Engineer: The target is a bacterial DUF190 domain-containing protein: MGYRRESLGRLAVFLMPSLKLKRRGPDGIAIEDRIHRFLIGNFAGYTVETGNILGYWKDGRGEEHYGEHRLFRVAFTGKDRVAVLEAFLAAVAAEIGERSIYLETGEDAWLIYPDDGA

The starting minibinder is: SNEQLERLIQHLAAAMQSLRQSLRSLAAERADLERNGLGTGEGRRRLRAAQSRYPNTASTLAFLEYVHSKLLEKRAERRRQQ

Predicted complex (target, then binder):
């Protein structure tokens, strides 16, 4: 008899602009609730920072992104979950009018851009 | 660009199909546990988890369908202006 551990797989981290998390779509669901539903329905687990963080980055066009963000950390087992996460973040960015969403997968950092839909 | 819009439409469609498969898998798991799993604590816990996950995944699918439909309308508008 001893302890046992169970892997939750891989990690990803993404940042969401704090001031836009309460925005509601046409169905009345706030963005933060969409994120919650998406993550608990499709991933092994997630955590979120209870406080906001300040984030700064430059995109490939040299434009600066700076402000308060909520940090989400996500666990998942299948590599196909990364593509689903990226598509979801692009859809959220389009809905809330964000230029891009910061995403870390493994040792890589990405900016996820919506298309012209924003 | 029109090419970028097409690419995003395709990426959302692929994500939507992945979510539809997840919903089918959750429904199948629910049905199996209702038939075979109610006699154990583990089976009942798995059933509750599947019941909880289904509406959350369905809500996400509906959201992606909504965004995807907006992109399709944008594509149609661009085609009318060509």

Analyst: Every structure and binding effect discussed here is computed, not measured.

Engineer: Does F63D, in the binder's second helix, make it less effective at binding?

Analyst: Yes, far less effective, by prediction. F63 lies against target F88, A91, V92, R34 and E95. Aspartate would put a negative charge on this largely hydrophobic patch, which probably explains why the variant has no reliable pose. The start remains the working design.

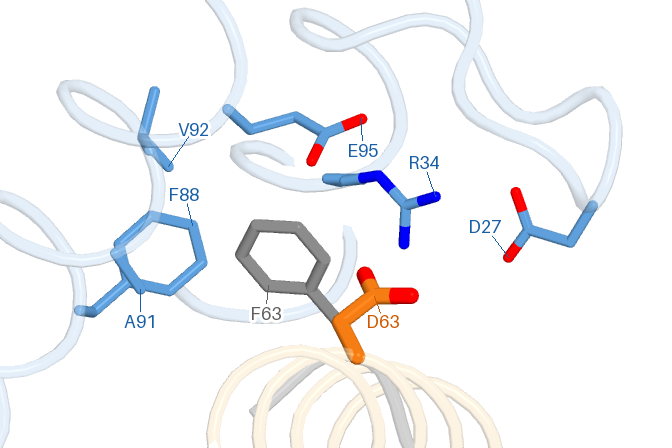
F63D overlaid on the earlier pose near target F88, A91 and V92, with the old side chain gray, the new orange and target residues blue. Only one of the repeated predictions is pictured each time, with dashes for its possible hydrogen bonds; the text goes by what most predictions agree on, which may be fewer bonds.

Engineer: Would T60N strengthen the binder's grip?

Analyst: No, the predicted grip weakens greatly. Binder T60 rests against target F38 and F88 and hydrogen-bonds to the F38 backbone. The variant cannot be placed confidently. Asparagine is more polar and lacks threonine's methyl group, so it may suit those rings poorly.

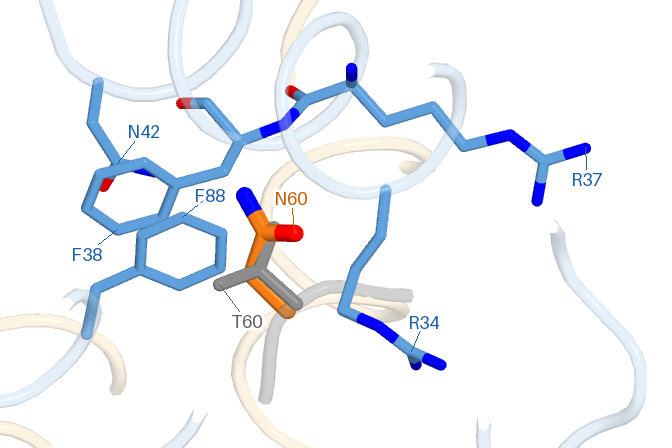
T60N beside target F38, N42 and F88.

Engineer: Is binding better after A15L/V67H, or not?

Analyst: It's predicted to be worse. Binder A15, in the first helix, only grazes target A87, while binder V67, in the second, sits against target A91. Leucine might crowd the interface, or histidine might be too polar, but the pose is uncertain and neither mutation is isolated.

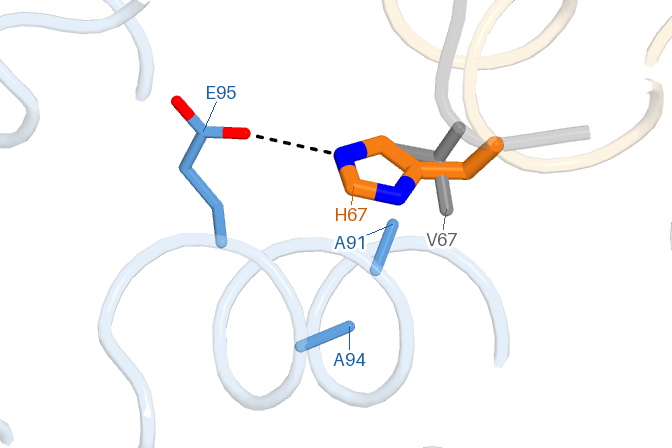
V67H near target A91, A94 and E95.

Engineer: Is the binder improved by Y66R?

Analyst: It appears so in the predictions. Like tyrosine, arginine touches P26 in a target loop, but it adds salt bridges to target D27 and E95. These seem to outweigh repulsion from nearby target R34. Y66R joins the working design.

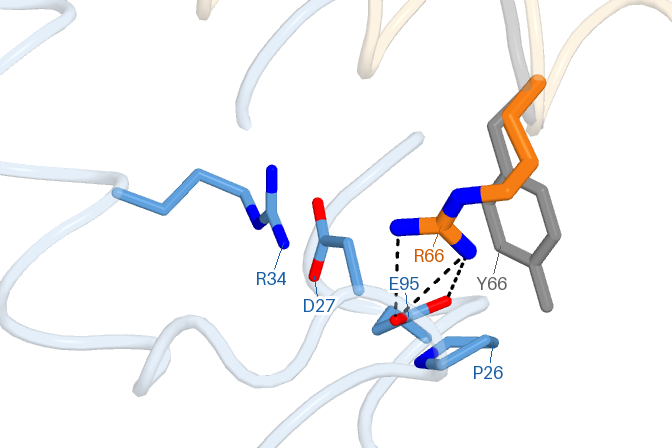
Y66R among target P26, D27, R34 and E95.

Engineer: Sort L8I/R53M into one of three bins: stronger binder, weaker binder, or no change.

Analyst: Much weaker, as modelled, with no dependable pose. Binder L8 leans on target P114 and D115, and binder R53 hydrogen-bonds to the backbone of target G41. Isoleucine branches differently, and methionine cannot donate that bond. Either could be responsible.

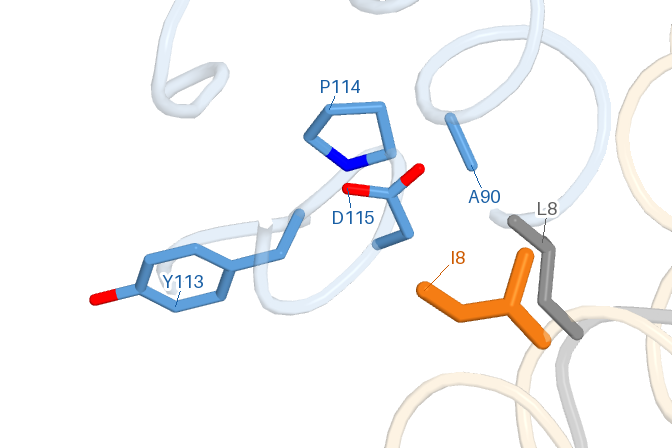
L8I near target Y113, P114 and D115.

Engineer: What consequence does T60D/R66Y have for binding?

Analyst: Predicted binding becomes far weaker, and the placement is unclear. Restoring tyrosine gives up the salt bridges to target D27 and E95, but the starting design docks with Y66. I therefore suspect the greater cost is aspartate's charge beside target F38 and F88.

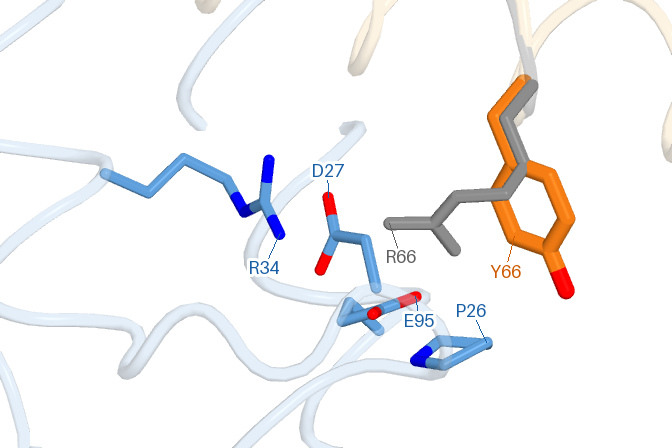
R66Y overlaid on the earlier pose near target P26, D27 and E95.

Engineer: Does Q4R/T57H render the binder less effective?

Analyst: Yes, it is expected to be far less effective. Binder Q4 touches target D116, and binder T57 hydrogen-bonds to the backbone of target G41. A histidine ring may fit badly so near that backbone, though with paired mutations and no trustworthy pose, that is tentative.

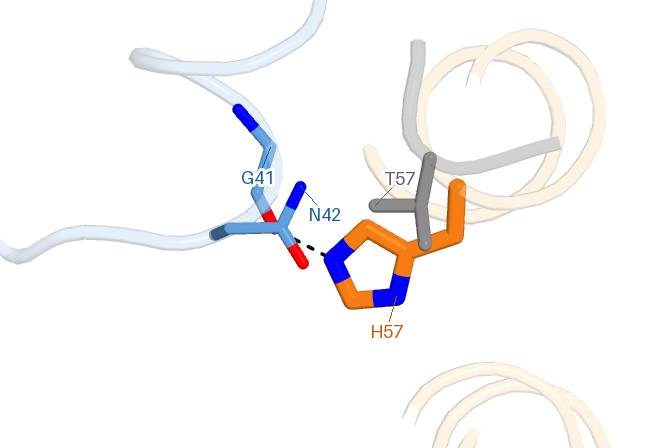
T57H beside target G41 and N42.

Engineer: Would S59A/K74E strengthen the hold on the target?

Analyst: No, it weakens the computed hold. Alanine loses serine's hydrogen bond to target R37, glutamate loses lysine's salt bridge to target D115, and binder T60 slips off target F88. Each mutation removes a polar link, so the blame cannot be divided.

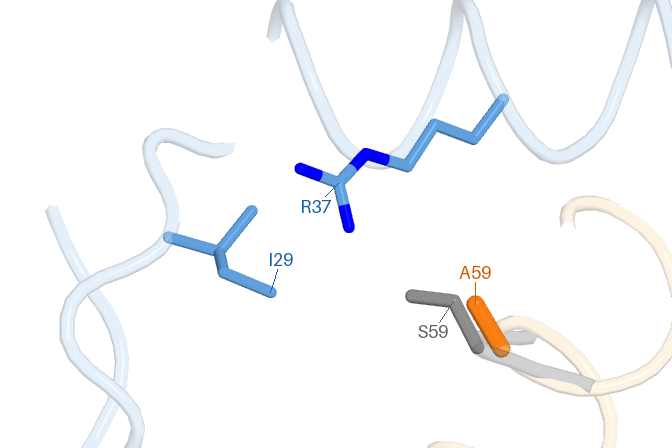
S59A near target I29 and R37.

Engineer: Is binding better after T57I?

Analyst: No, the prediction is worse. Isoleucine still touches target G41 but has no hydroxyl to bond with its backbone, and a new contact between binder A15 and target V84 doesn't compensate. Together with the histidine step, this suggests a small hydrogen-bonding side chain suits position 57.

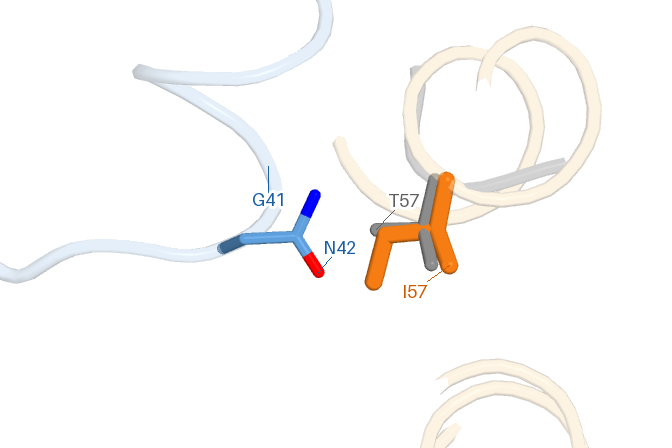
T57I beside target G41 and N42.

Engineer: Is the binder improved by S22R?

Analyst: It appears not; predicted binding stays about the same. Binder S22, in the first helix, just brushes target R81. Arginine hydrogen-bonds to target N42 and the G41 backbone, but brings its positive charge near R81, perhaps cancelling the gain. The working design keeps serine.

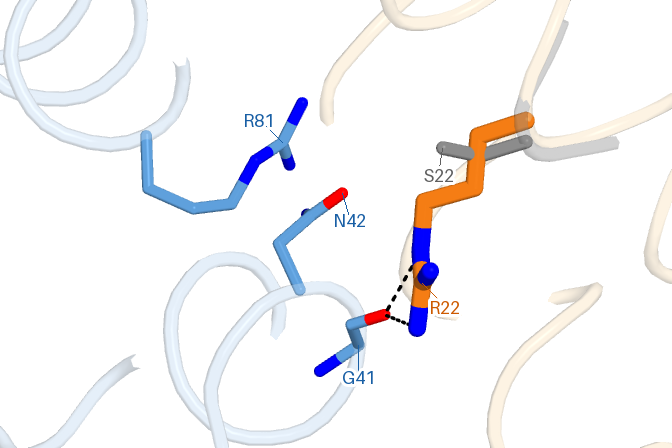
S22R with target G41, N42 and R81.

Engineer: Where does L64F fall: stronger, weaker, or no change?

Analyst: Far weaker, by computation. Binder L64 nestles against F88 on a target helix, whereas the variant finds no convincing placement. Phenylalanine is hydrophobic too, so its larger, rigid ring is the likely trouble.

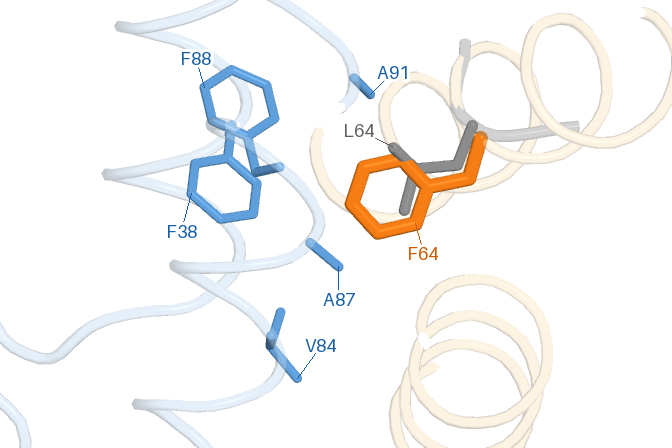
L64F near target F38, A87 and F88.

Engineer: What does R66K do to binding?

Analyst: Modelled binding becomes weaker. Lysine keeps the contact with target P26 but loses the salt bridges to D27 and E95, while binder S59 shifts its hydrogen bonding from target R37 to R34. Positive charge alone seems insufficient: arginine's longer reach and broad tip may be what spans those acids.

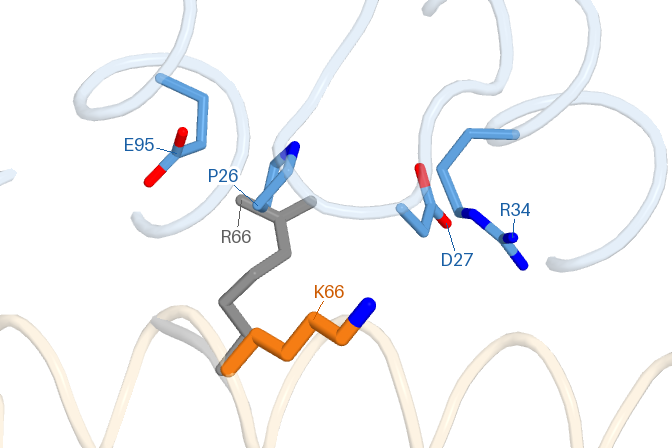
R66K among target P26, D27, R34 and E95.

Engineer: Does Q4K/F63Q make the binder less effective?

Analyst: Yes, much less in the predictions, which settle on no clear pose. Lysine alters a contact with target D116, and glutamine removes the ring lying against target F88, A91 and V92. The F63D step makes the lost ring the likelier cause, without clearing Q4K.

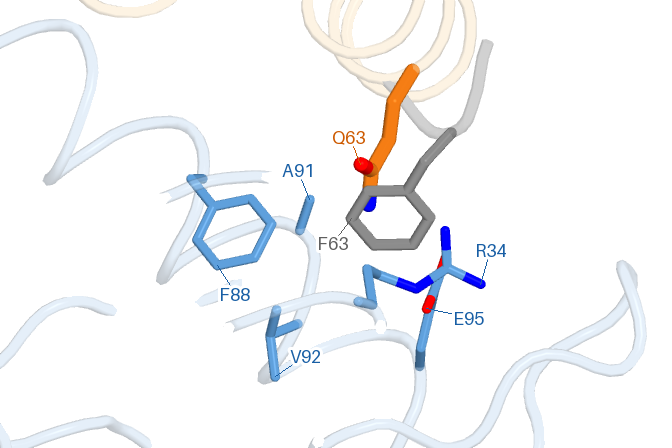
F63Q beside target F88, A91 and V92.

Engineer: Would L12F tighten the grip?

Analyst: Yes, it strengthens predicted binding. From the first helix, leucine reaches target A87, while phenylalanine also covers A90 and A91. These small alanines plausibly leave room for a ring. Elsewhere, binder S18 gains a hydrogen bond to target D80, while binder S59 loses its bond to target R37. The working design now carries L12F/Y66R.

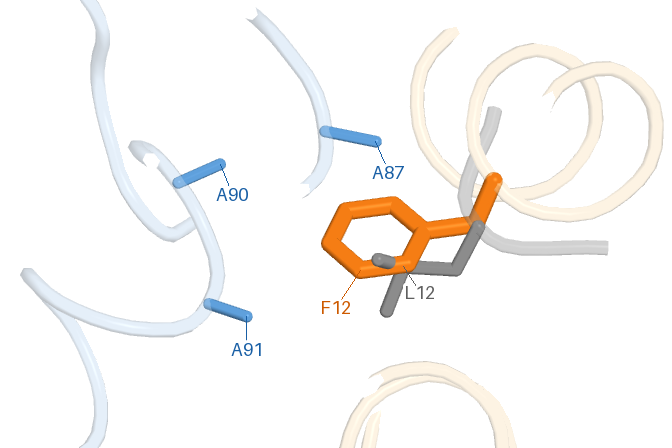
L12F against target A87, A90 and A91.

Engineer: Is binding better after R78Y, or not?

Analyst: It's computed to be worse. Binder R78, late in the second helix, forms a salt bridge with target D116 and a hydrogen bond to the A118 backbone. Tyrosine makes no lasting contact, suggesting that the target's acidic tail prefers a positive partner here.

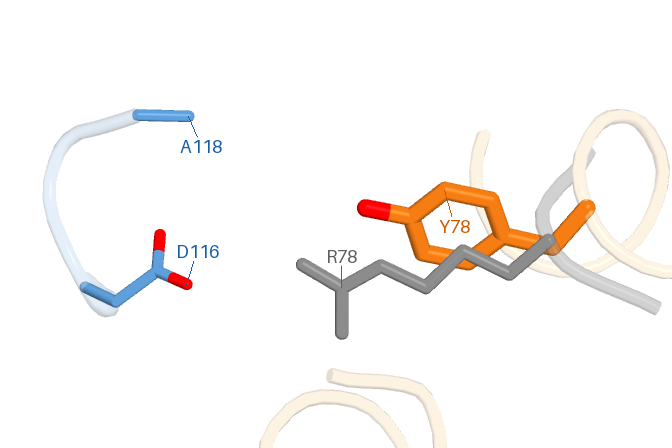
R78Y near target D116 and A118.

Engineer: Is the binder improved by Q4R/S59D?

Analyst: It appears so, as modelled. Binder R4 lies against target D116, which glutamine only skims. Where S59 has no stable contact, D59 forms salt bridges with target R34 and R37, despite the like charge of target D27 nearby. Binder K74 loses its bridge to target D115. Both mutations are kept, and neither can take sole credit. Since Q4R is tolerated here, T57H looks more responsible for the Q4R/T57H drop.

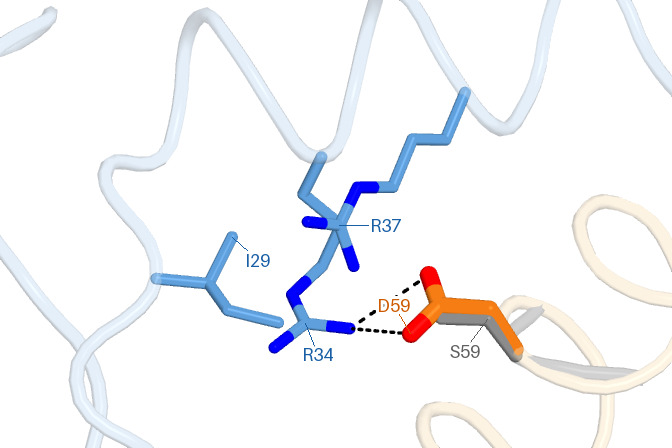
S59D with target I29, R34 and R37.

Engineer: Which design comes out best overall?

Analyst: The one carrying Q4R/L12F/S59D/Y66R, predicted to bind far better than the start, with a confidently modelled interface: SNERLERLIQHFAAAMQSLRQSLRSLAAERADLERNGLGTGEGRRRLRAAQSRYPNTADTLAFLERVHSKLLEKRAERRRQQ

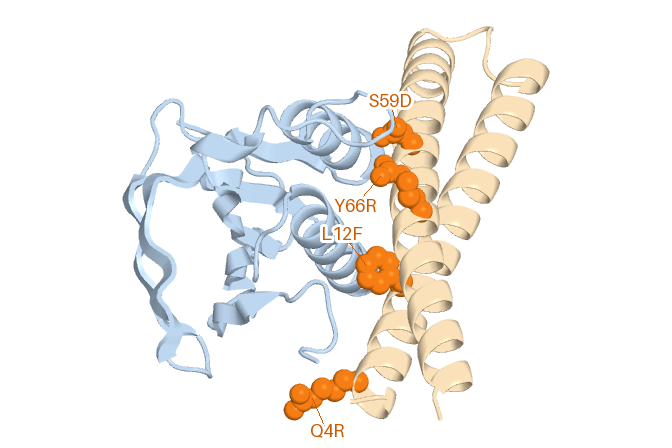
The final complex, with the target pale blue, the binder pale orange and side chains that differ from the start as orange spheres.

Engineer: What does this target want from a binder?

Analyst: The predictions favor a closely fitted hydrophobic center against the target helix bearing A87 through V92: aromatic rings at binder positions 12 and 63, but leucine at 64. Alongside it, they favor small, hydroxyl-bearing threonines at 57 and 60, facing target F38, G41 and N42.

Around that center they favor complementary charges: arginine at 66 for target D27 and E95, and arginine at 78 for target D116. Aspartate at 59, facing target R34 and R37, is favored in combination with arginine at 4.

They argue against polar replacements for binder F63, asparagine or aspartate at 60, extra bulk at 57 or 64, and lysine in place of R66. Added hydrogen bonds may also bring no predicted gain when they come with a like charge nearby, as at binder position 22.